Mutational analysis of a nanobody designed against a DUF317 protein

The target is a DUF317 domain-containing protein from Micromonosporaceae.

Target sequence: MYDVIEFLIRTRGGHEWPAIHRGRMPHVLTPAGWDCVGVSGCGCDYRLRCGDTEVSFSGEPVGWEVSFEGPMPKDVATRLVIAVAAQIEQETNQSIEWIQIDS

Starting nanobody, numbered sequentially along the chain: QVQLQESGGGLVQAGGSLRLSCAASGSTLSTYRVGWYRQAPGKQRELVAVILRTITYYADSVKGRFTISRDNAKNTVYLQMDSLRPEDTAVYYCNAKLPHRRDLNYWGQGTQVTVSS

Computed backbone of the complex, before any changes:
């Protein structure tokens, strides 16, 4: 069993959830150029499998809560979050930041 | 599982203050997203405030008046409510959700807050 690595992606100015329409989530939340595919799951808004790691996205008032369950190293997970945050910024035209959540 | 018990509600005059408490048993709240929601008669339940670790969020209607905080030693989350208005009258519910492990979602029984004009 792996420790869960968690991040928050939010608007820089308001510290809020950058809203993405449900139909747009696979496009915006799947990092382009990564070996990741969308998978079905429950308890979140969108889920990826990247190798043996599952990545879950949940839209909450505090922002997008992003969790990594699996063997992906923390530095790789961080690069994925940076890639997705950039795609969210492009989709929403808002300045976007990310934070790693203490485990 | 987690059991949540709200307390601190009551009757207060407009302009007054109350502090609500949400005490947990069965598991620690430290990794849970904990939120306060409220529901007035005939209305939908609405989010008031959220705390996730040290990160907080407030609904626009309560910003500057309400403060959410956590005391991990007491396994308790608080909602300090200042400058209360009649429109804050509602049943207030504590919610704890573990964001990404499972669809784990726990609610308390609620505590009534009544603000008289």
């Amino acid at each position: 069993m792996y420790d869960v690595i968690e991040f928050l992606i939010r608007t820089r100015g308001g510290h809020e959830w950058p809203a993405i329409h449900r139909g747009r989530m696979p496009h915006v939340l799947t990092p382009a150029g990564w070996d990741c595919v969308g998978v079905s799951g429950c308890g979140c808004d969108y889920r990826l499998r990247c190798g043996d790691t599952e990545v879950s996205f949940s839209g909450e008032p505090v922002g997008w809560e992003v969790s990594f369950e699996g063997p992906m190293p923390k530095d790789v997970a961080t690069r994925l979050v940076i890639a997705v945050a950039a795609q969210i910024e492009q989709e929403t035209n808002q300045s976007i930041e990310w934070i790693q959540i203490d485990s | 599982q987690v059991q949540l018990q709200e307390s601190g509600g009551g009757l207060v005059q407009a302009g007054g203050s109350l502090r609500l408490s949400c005490a947990a048993s069965g598991s620690t709240l430290s990794t849970y997203r904990v939120g306060w929601y409220r529901q007035a008669p005939g209305k939908q339940r609405e989010l008031v405030a959220v705390i996730l670790r040290t990160i907080t969020y407030y609904a626009d209607s309560v910003k500057g008046r309400f403060t959410i905080s956590r005391d991990n030693a007491k396994n308790t989350v608080y909602l300090q409510m200042d400058s209360l208005r009649p429109e804050d009258t509602a049943v207030y519910y504590c919610n704890a959700k573990l964001p990404h492990r499972r669809d784990l979602n726990y609610w308390g029984q609620g505590t009534q807050v009544t603000v008289s004009s």

All structures and effects on binding described here are computational predictions, not measurements.

The first variant, R to N at position 53 in CDR2, is predicted to bind about as tightly as the starting nanobody, which remains the working design. The arginine lies against target I101, D102 and S103 and hydrogen-bonds to the D102 backbone, whereas asparagine only grazes I101 and D102. The arginine's contacts therefore seem dispensable in this setting.

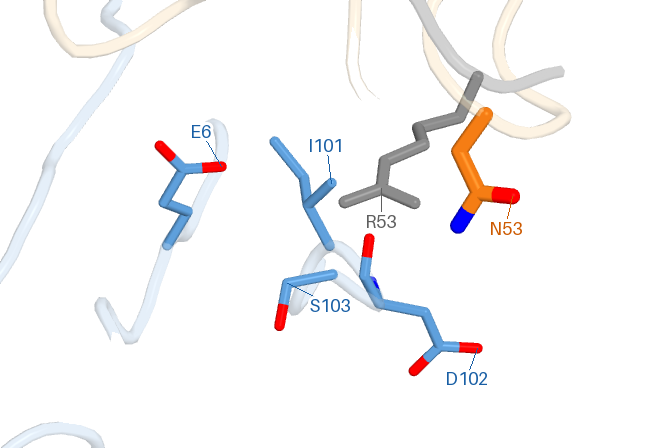
R to N at position 53, with the old side chain gray, the new one orange and target E6, I101, D102 and S103 blue. Each close-up shows one of several predicted models, with close polar atoms joined by dashes; the text follows the consensus of the predictions, so the two can differ.

With R to Y at position 101 in CDR3, the nanobody is predicted to bind more tightly, and this becomes the working design. The arginine has no stable partner, while the tyrosine's backbone hydrogen-bonds to that of target G43. Since this bond uses no side-chain atoms, the ring may help by positioning the loop.

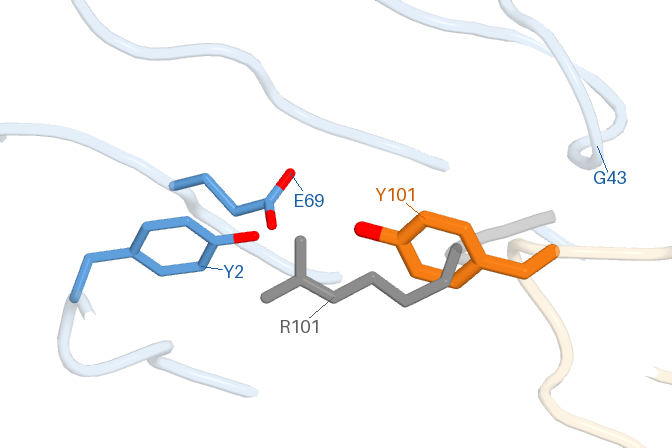
R to Y at position 101 near target Y2, G43 and E69, with the old binder superimposed on the new pose.

Mutating Y to V at position 101 gives a variant predicted to bind far more weakly. Valine could in principle make the same backbone bond to target G43, so the side chain appears to matter, but the modelled complex is too uncertain to show how.

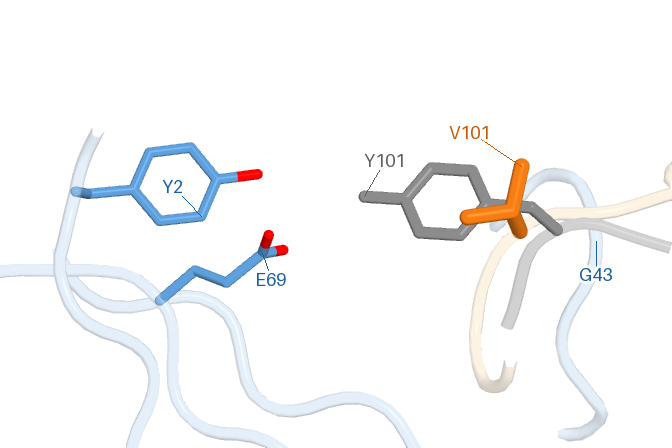
Y to V at position 101, superimposed on the earlier pose near target Y2, G43 and E69.

The variant with P to Y at position 99 is predicted to bind more weakly. Proline rests against target E60 and E65, with a backbone hydrogen bond to S58. The variant cannot be placed reliably, though a bulky ring might crowd this site or alter the loop's shape.

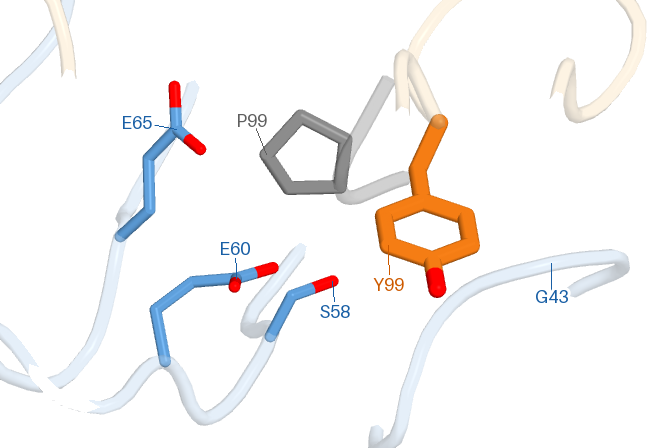
P to Y at position 99, superimposed on the earlier pose near target G43, S58, E60 and E65.

Changing H to F at position 100 also weakens predicted binding. Histidine contacts target C44, S56, F57, S58 and E65 and hydrogen-bonds to S58 and S67. A phenyl ring cannot form those bonds, a plausible cost, although the variant yields no dependable structure to confirm it.

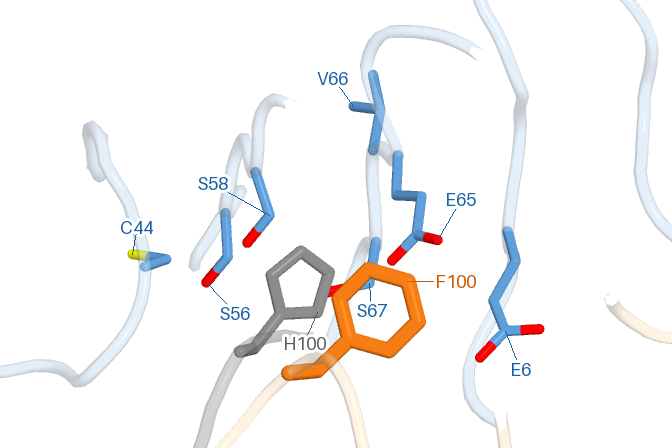
H to F at position 100, with target residues including C44, S56, S58, E65 and S67.

With K to Y at position 97, the nanobody is predicted to bind more tightly, and the mutation is kept. Lysine scarcely reaches target E60 in the working design, whereas tyrosine both lies against it and hydrogen-bonds to it. A rigid ring may present its hydroxyl to the carboxylate more steadily than flexible lysine presents its charge.

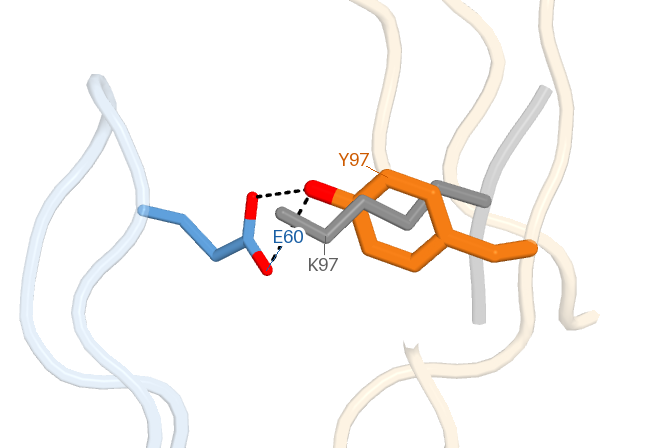
K to Y at position 97, with target E60.

The mutation V to M at position 50 in CDR2 tightens predicted binding and joins the working design. Valine only brushes target P61, while methionine packs against both P61 and V62, and binder Y57 gains contact with target V62. The longer nonpolar side chain probably fills space beside this hydrophobic loop.

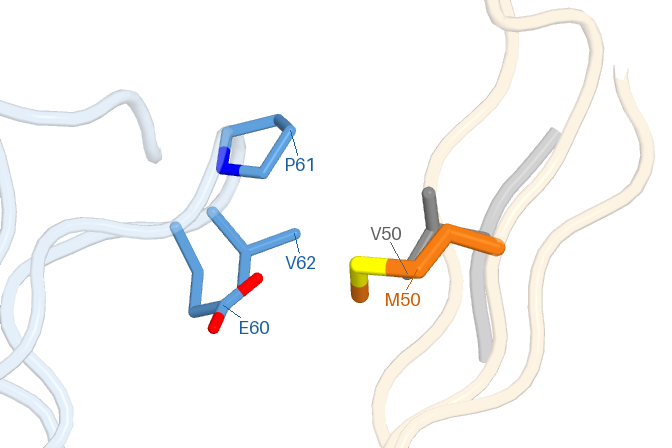
V to M at position 50, with target E60, P61 and V62.

A variant carrying P to L at position 99 is predicted to bind more weakly. Leucine keeps proline's contact with target E65 and adds E60, while binder R53 loses touch with target S103. These small differences do not explain the outcome.

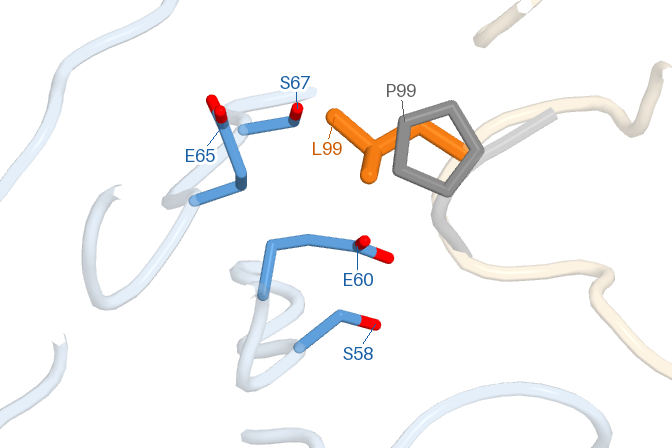
P to L at position 99, with target S58, E60, E65 and S67.

Combining P to L at position 99 with H to P at position 100 gives a variant predicted to bind far more tightly, and both mutations are carried forward. Leucine again touches target E60 and E65. Proline gives up histidine's hydrogen bonds to target G43, S58, E65 and S67, but keeps the backbone bond to C44 and nestles against C42, S56 and S67. Next door, binder Y101 gains contact with target C42 and a hydrogen bond to E69.

Because leucine alone is unfavorable, the gain requires the new proline, either by itself or in partnership with leucine. Proline restricts the backbone, so moving it one place along may set CDR3 in a shape that better fits the target.

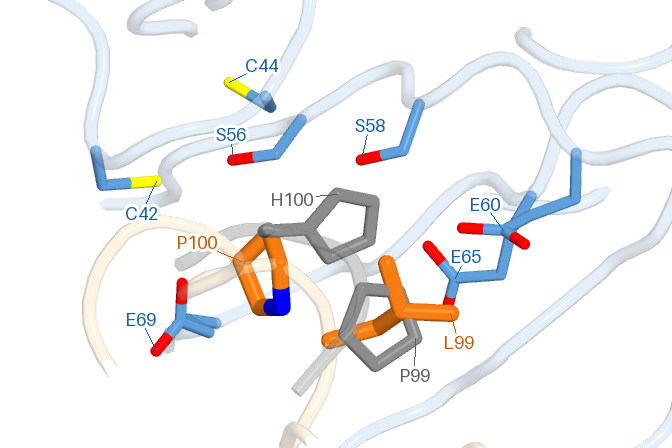
P to L at position 99 and H to P at position 100, with target C42, C44, S56, S58, E60, E65 and E69.

With R to N at position 102, the nanobody is predicted to bind far more weakly. The arginine forms salt bridges with target D45 and E60, hydrogen-bonds to the backbones of G43 and G59, and lies against G43 and S58. No reliable binding mode emerges for the variant, but short, neutral asparagine is unlikely to sustain this network.

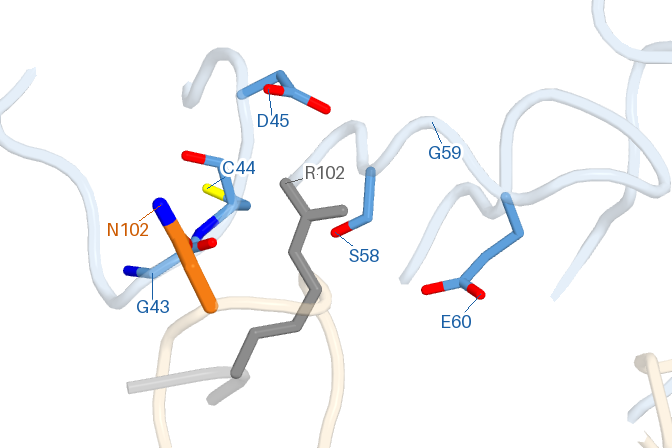
R to N at position 102, superimposed on the earlier pose near target G43, D45, S58, G59 and E60.

Pairing R to Y at position 53 with R to N at position 102 likewise makes predicted binding far weaker. The tyrosine replaces a salt bridge to target E6 with a hydrogen bond and touches target E6, I101, D102 and S103. The asparagine retains only contact with target G43. Since it causes a large loss alone, the pair shows only that tyrosine does not compensate.

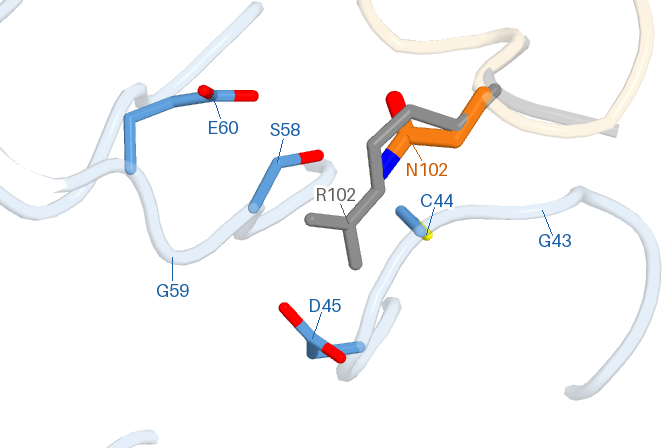
R to N at position 102 in the double variant, with target G43, C44, D45, S58, G59 and E60.

The variant with L to I at position 99 is predicted to bind more weakly. Isoleucine keeps contact with target E65 but not E60, and binder Y97 and R102 lose their packing against target E60 and S58, respectively. Branching closer to the backbone may fit less well and disturb these neighbors.

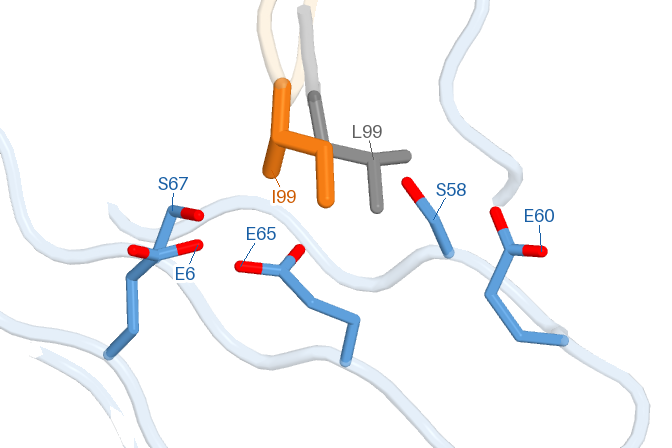
L to I at position 99, with target E6, S58, E60, E65 and S67.

Mutating R to Y at position 102 produces a nanobody predicted to bind far more weakly. Its placement on the target is uncertain, but tyrosine, though large, has no positive charge to offer target D45 and E60. Together with the asparagine variant, this suggests that arginine's charge and reach matter here.

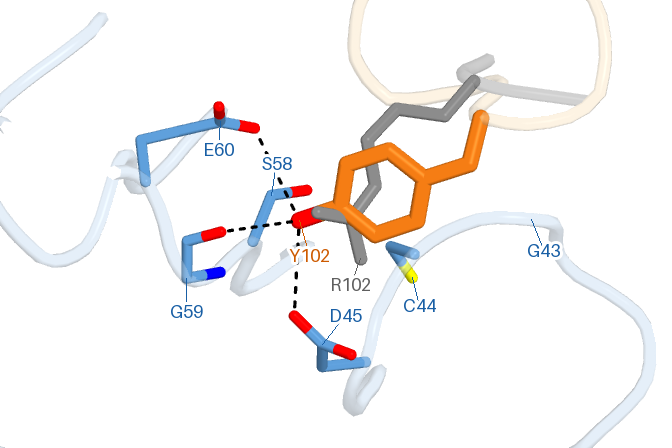
R to Y at position 102, with target G43, C44, D45, S58, G59 and E60.

A variant with both Y to S at position 101 and D to L at position 103 is predicted to bind more weakly. The nanobody shifts, and serine hydrogen-bonds to target E60 in place of tyrosine's contacts with C42 and E69. Leucine loses aspartate's contact with target G43, while binder R33 trades its salt bridge with target E60 for others with E6 and E65. Neither mutation can be blamed individually.

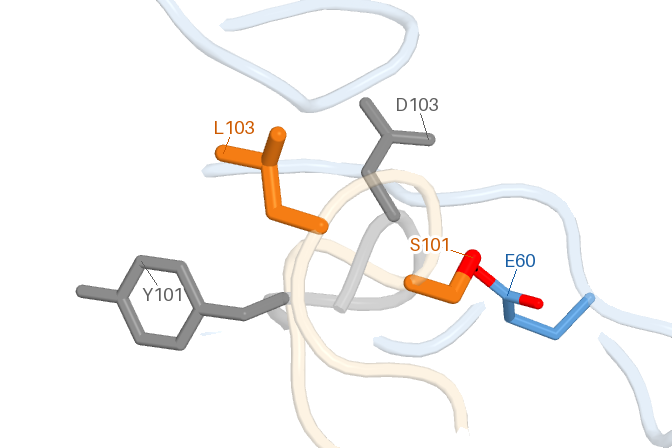
Y to S at position 101 and D to L at position 103, with target E60 and the old binder superimposed on the new pose.

With R to P at position 53, predicted binding is far weaker. The salt bridge to target E6 and the contacts with target I101 and D102 disappear, the nanobody moves, and binder M50 and I55 leave target V62. As asparagine is tolerated here in the starting design, proline's backbone constraint may be distorting CDR2, although the arginine could also matter more now that it pairs with target E6.

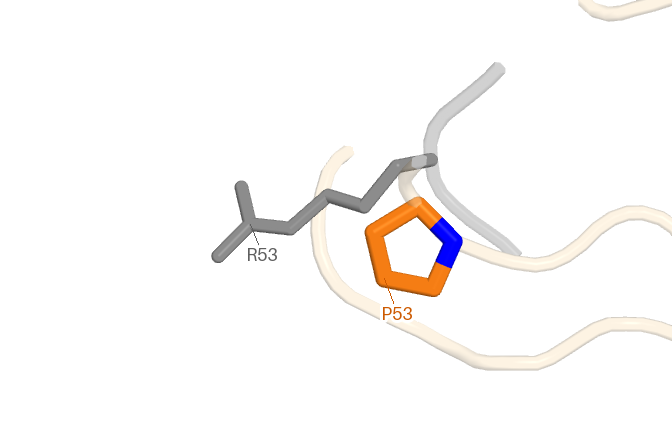
R to P at position 53, with the old binder superimposed on the new pose and no target residue near enough to draw.

The variant with Y to D at position 97 is predicted to bind more weakly. Tyrosine's hydrogen bond and packing with target E60 are lost, and aspartate finds no lasting partner. It is probably too short, and its charge may be repelled by the glutamate.

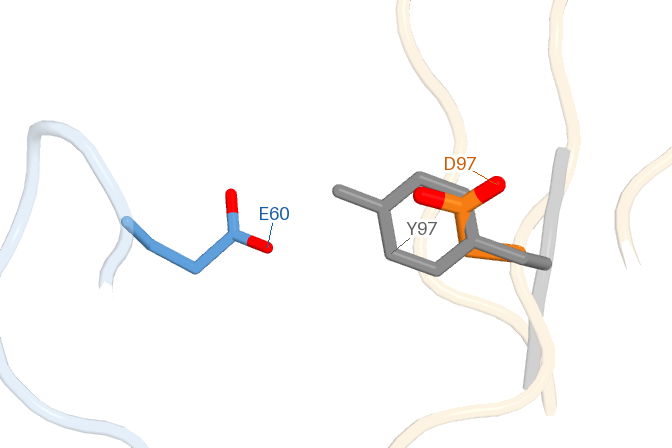
Y to D at position 97, with target E60.

Changing D to N at position 103 leaves predicted binding essentially unchanged, and the working design keeps aspartate. Both residues rest against target G43, suggesting that the negative charge contributes little.

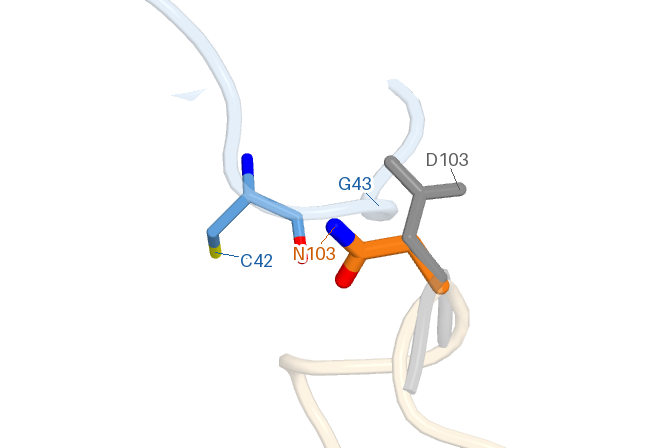
D to N at position 103, with target C42 and G43.

The best design overall carries V to M at position 50, K to Y at position 97, P to L at position 99, H to P at position 100 and R to Y at position 101. It is predicted to bind far more tightly than the starting nanobody, and its interface is modelled with confidence.

Final sequence: QVQLQESGGGLVQAGGSLRLSCAASGSTLSTYRVGWYRQAPGKQRELVAMILRTITYYADSVKGRFTISRDNAKNTVYLQMDSLRPEDTAVYYCNAYLLPYRDLNYWGQGTQVTVSS

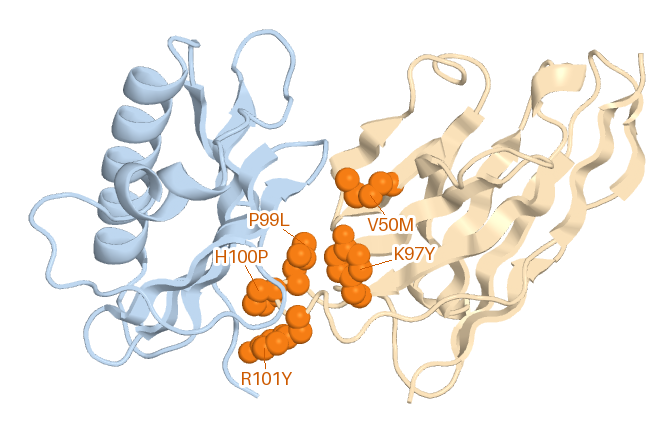
The whole final complex, with the target pale blue, the binder pale orange and side chains that differ from the start as orange spheres.

Against this target, the predictions favor a CDR3 that complements acidic side chains and exposed loop backbone. They favor arginine at binder position 102 to bridge target D45 and E60, and tyrosines at 97 and 101 to hydrogen-bond with target E60 and E69. Leucine at 99 is favored together with proline at 100, whose backbone pairs with target C44. In CDR2, the longer nonpolar methionine at 50 suits the target loop around V62, while binder L52, I55 and Y57 cover nearby hydrophobic residues. Binder R33 and R53 add salt bridges to target E60 and E6, and position 103 accepts aspartate or asparagine.

The predictions disfavor the neutral replacements tried at binder position 102, aspartate at 97, valine at 101, proline at 53 and phenylalanine at 100. At 99, they disfavor tyrosine, isoleucine, and leucine without the neighboring proline.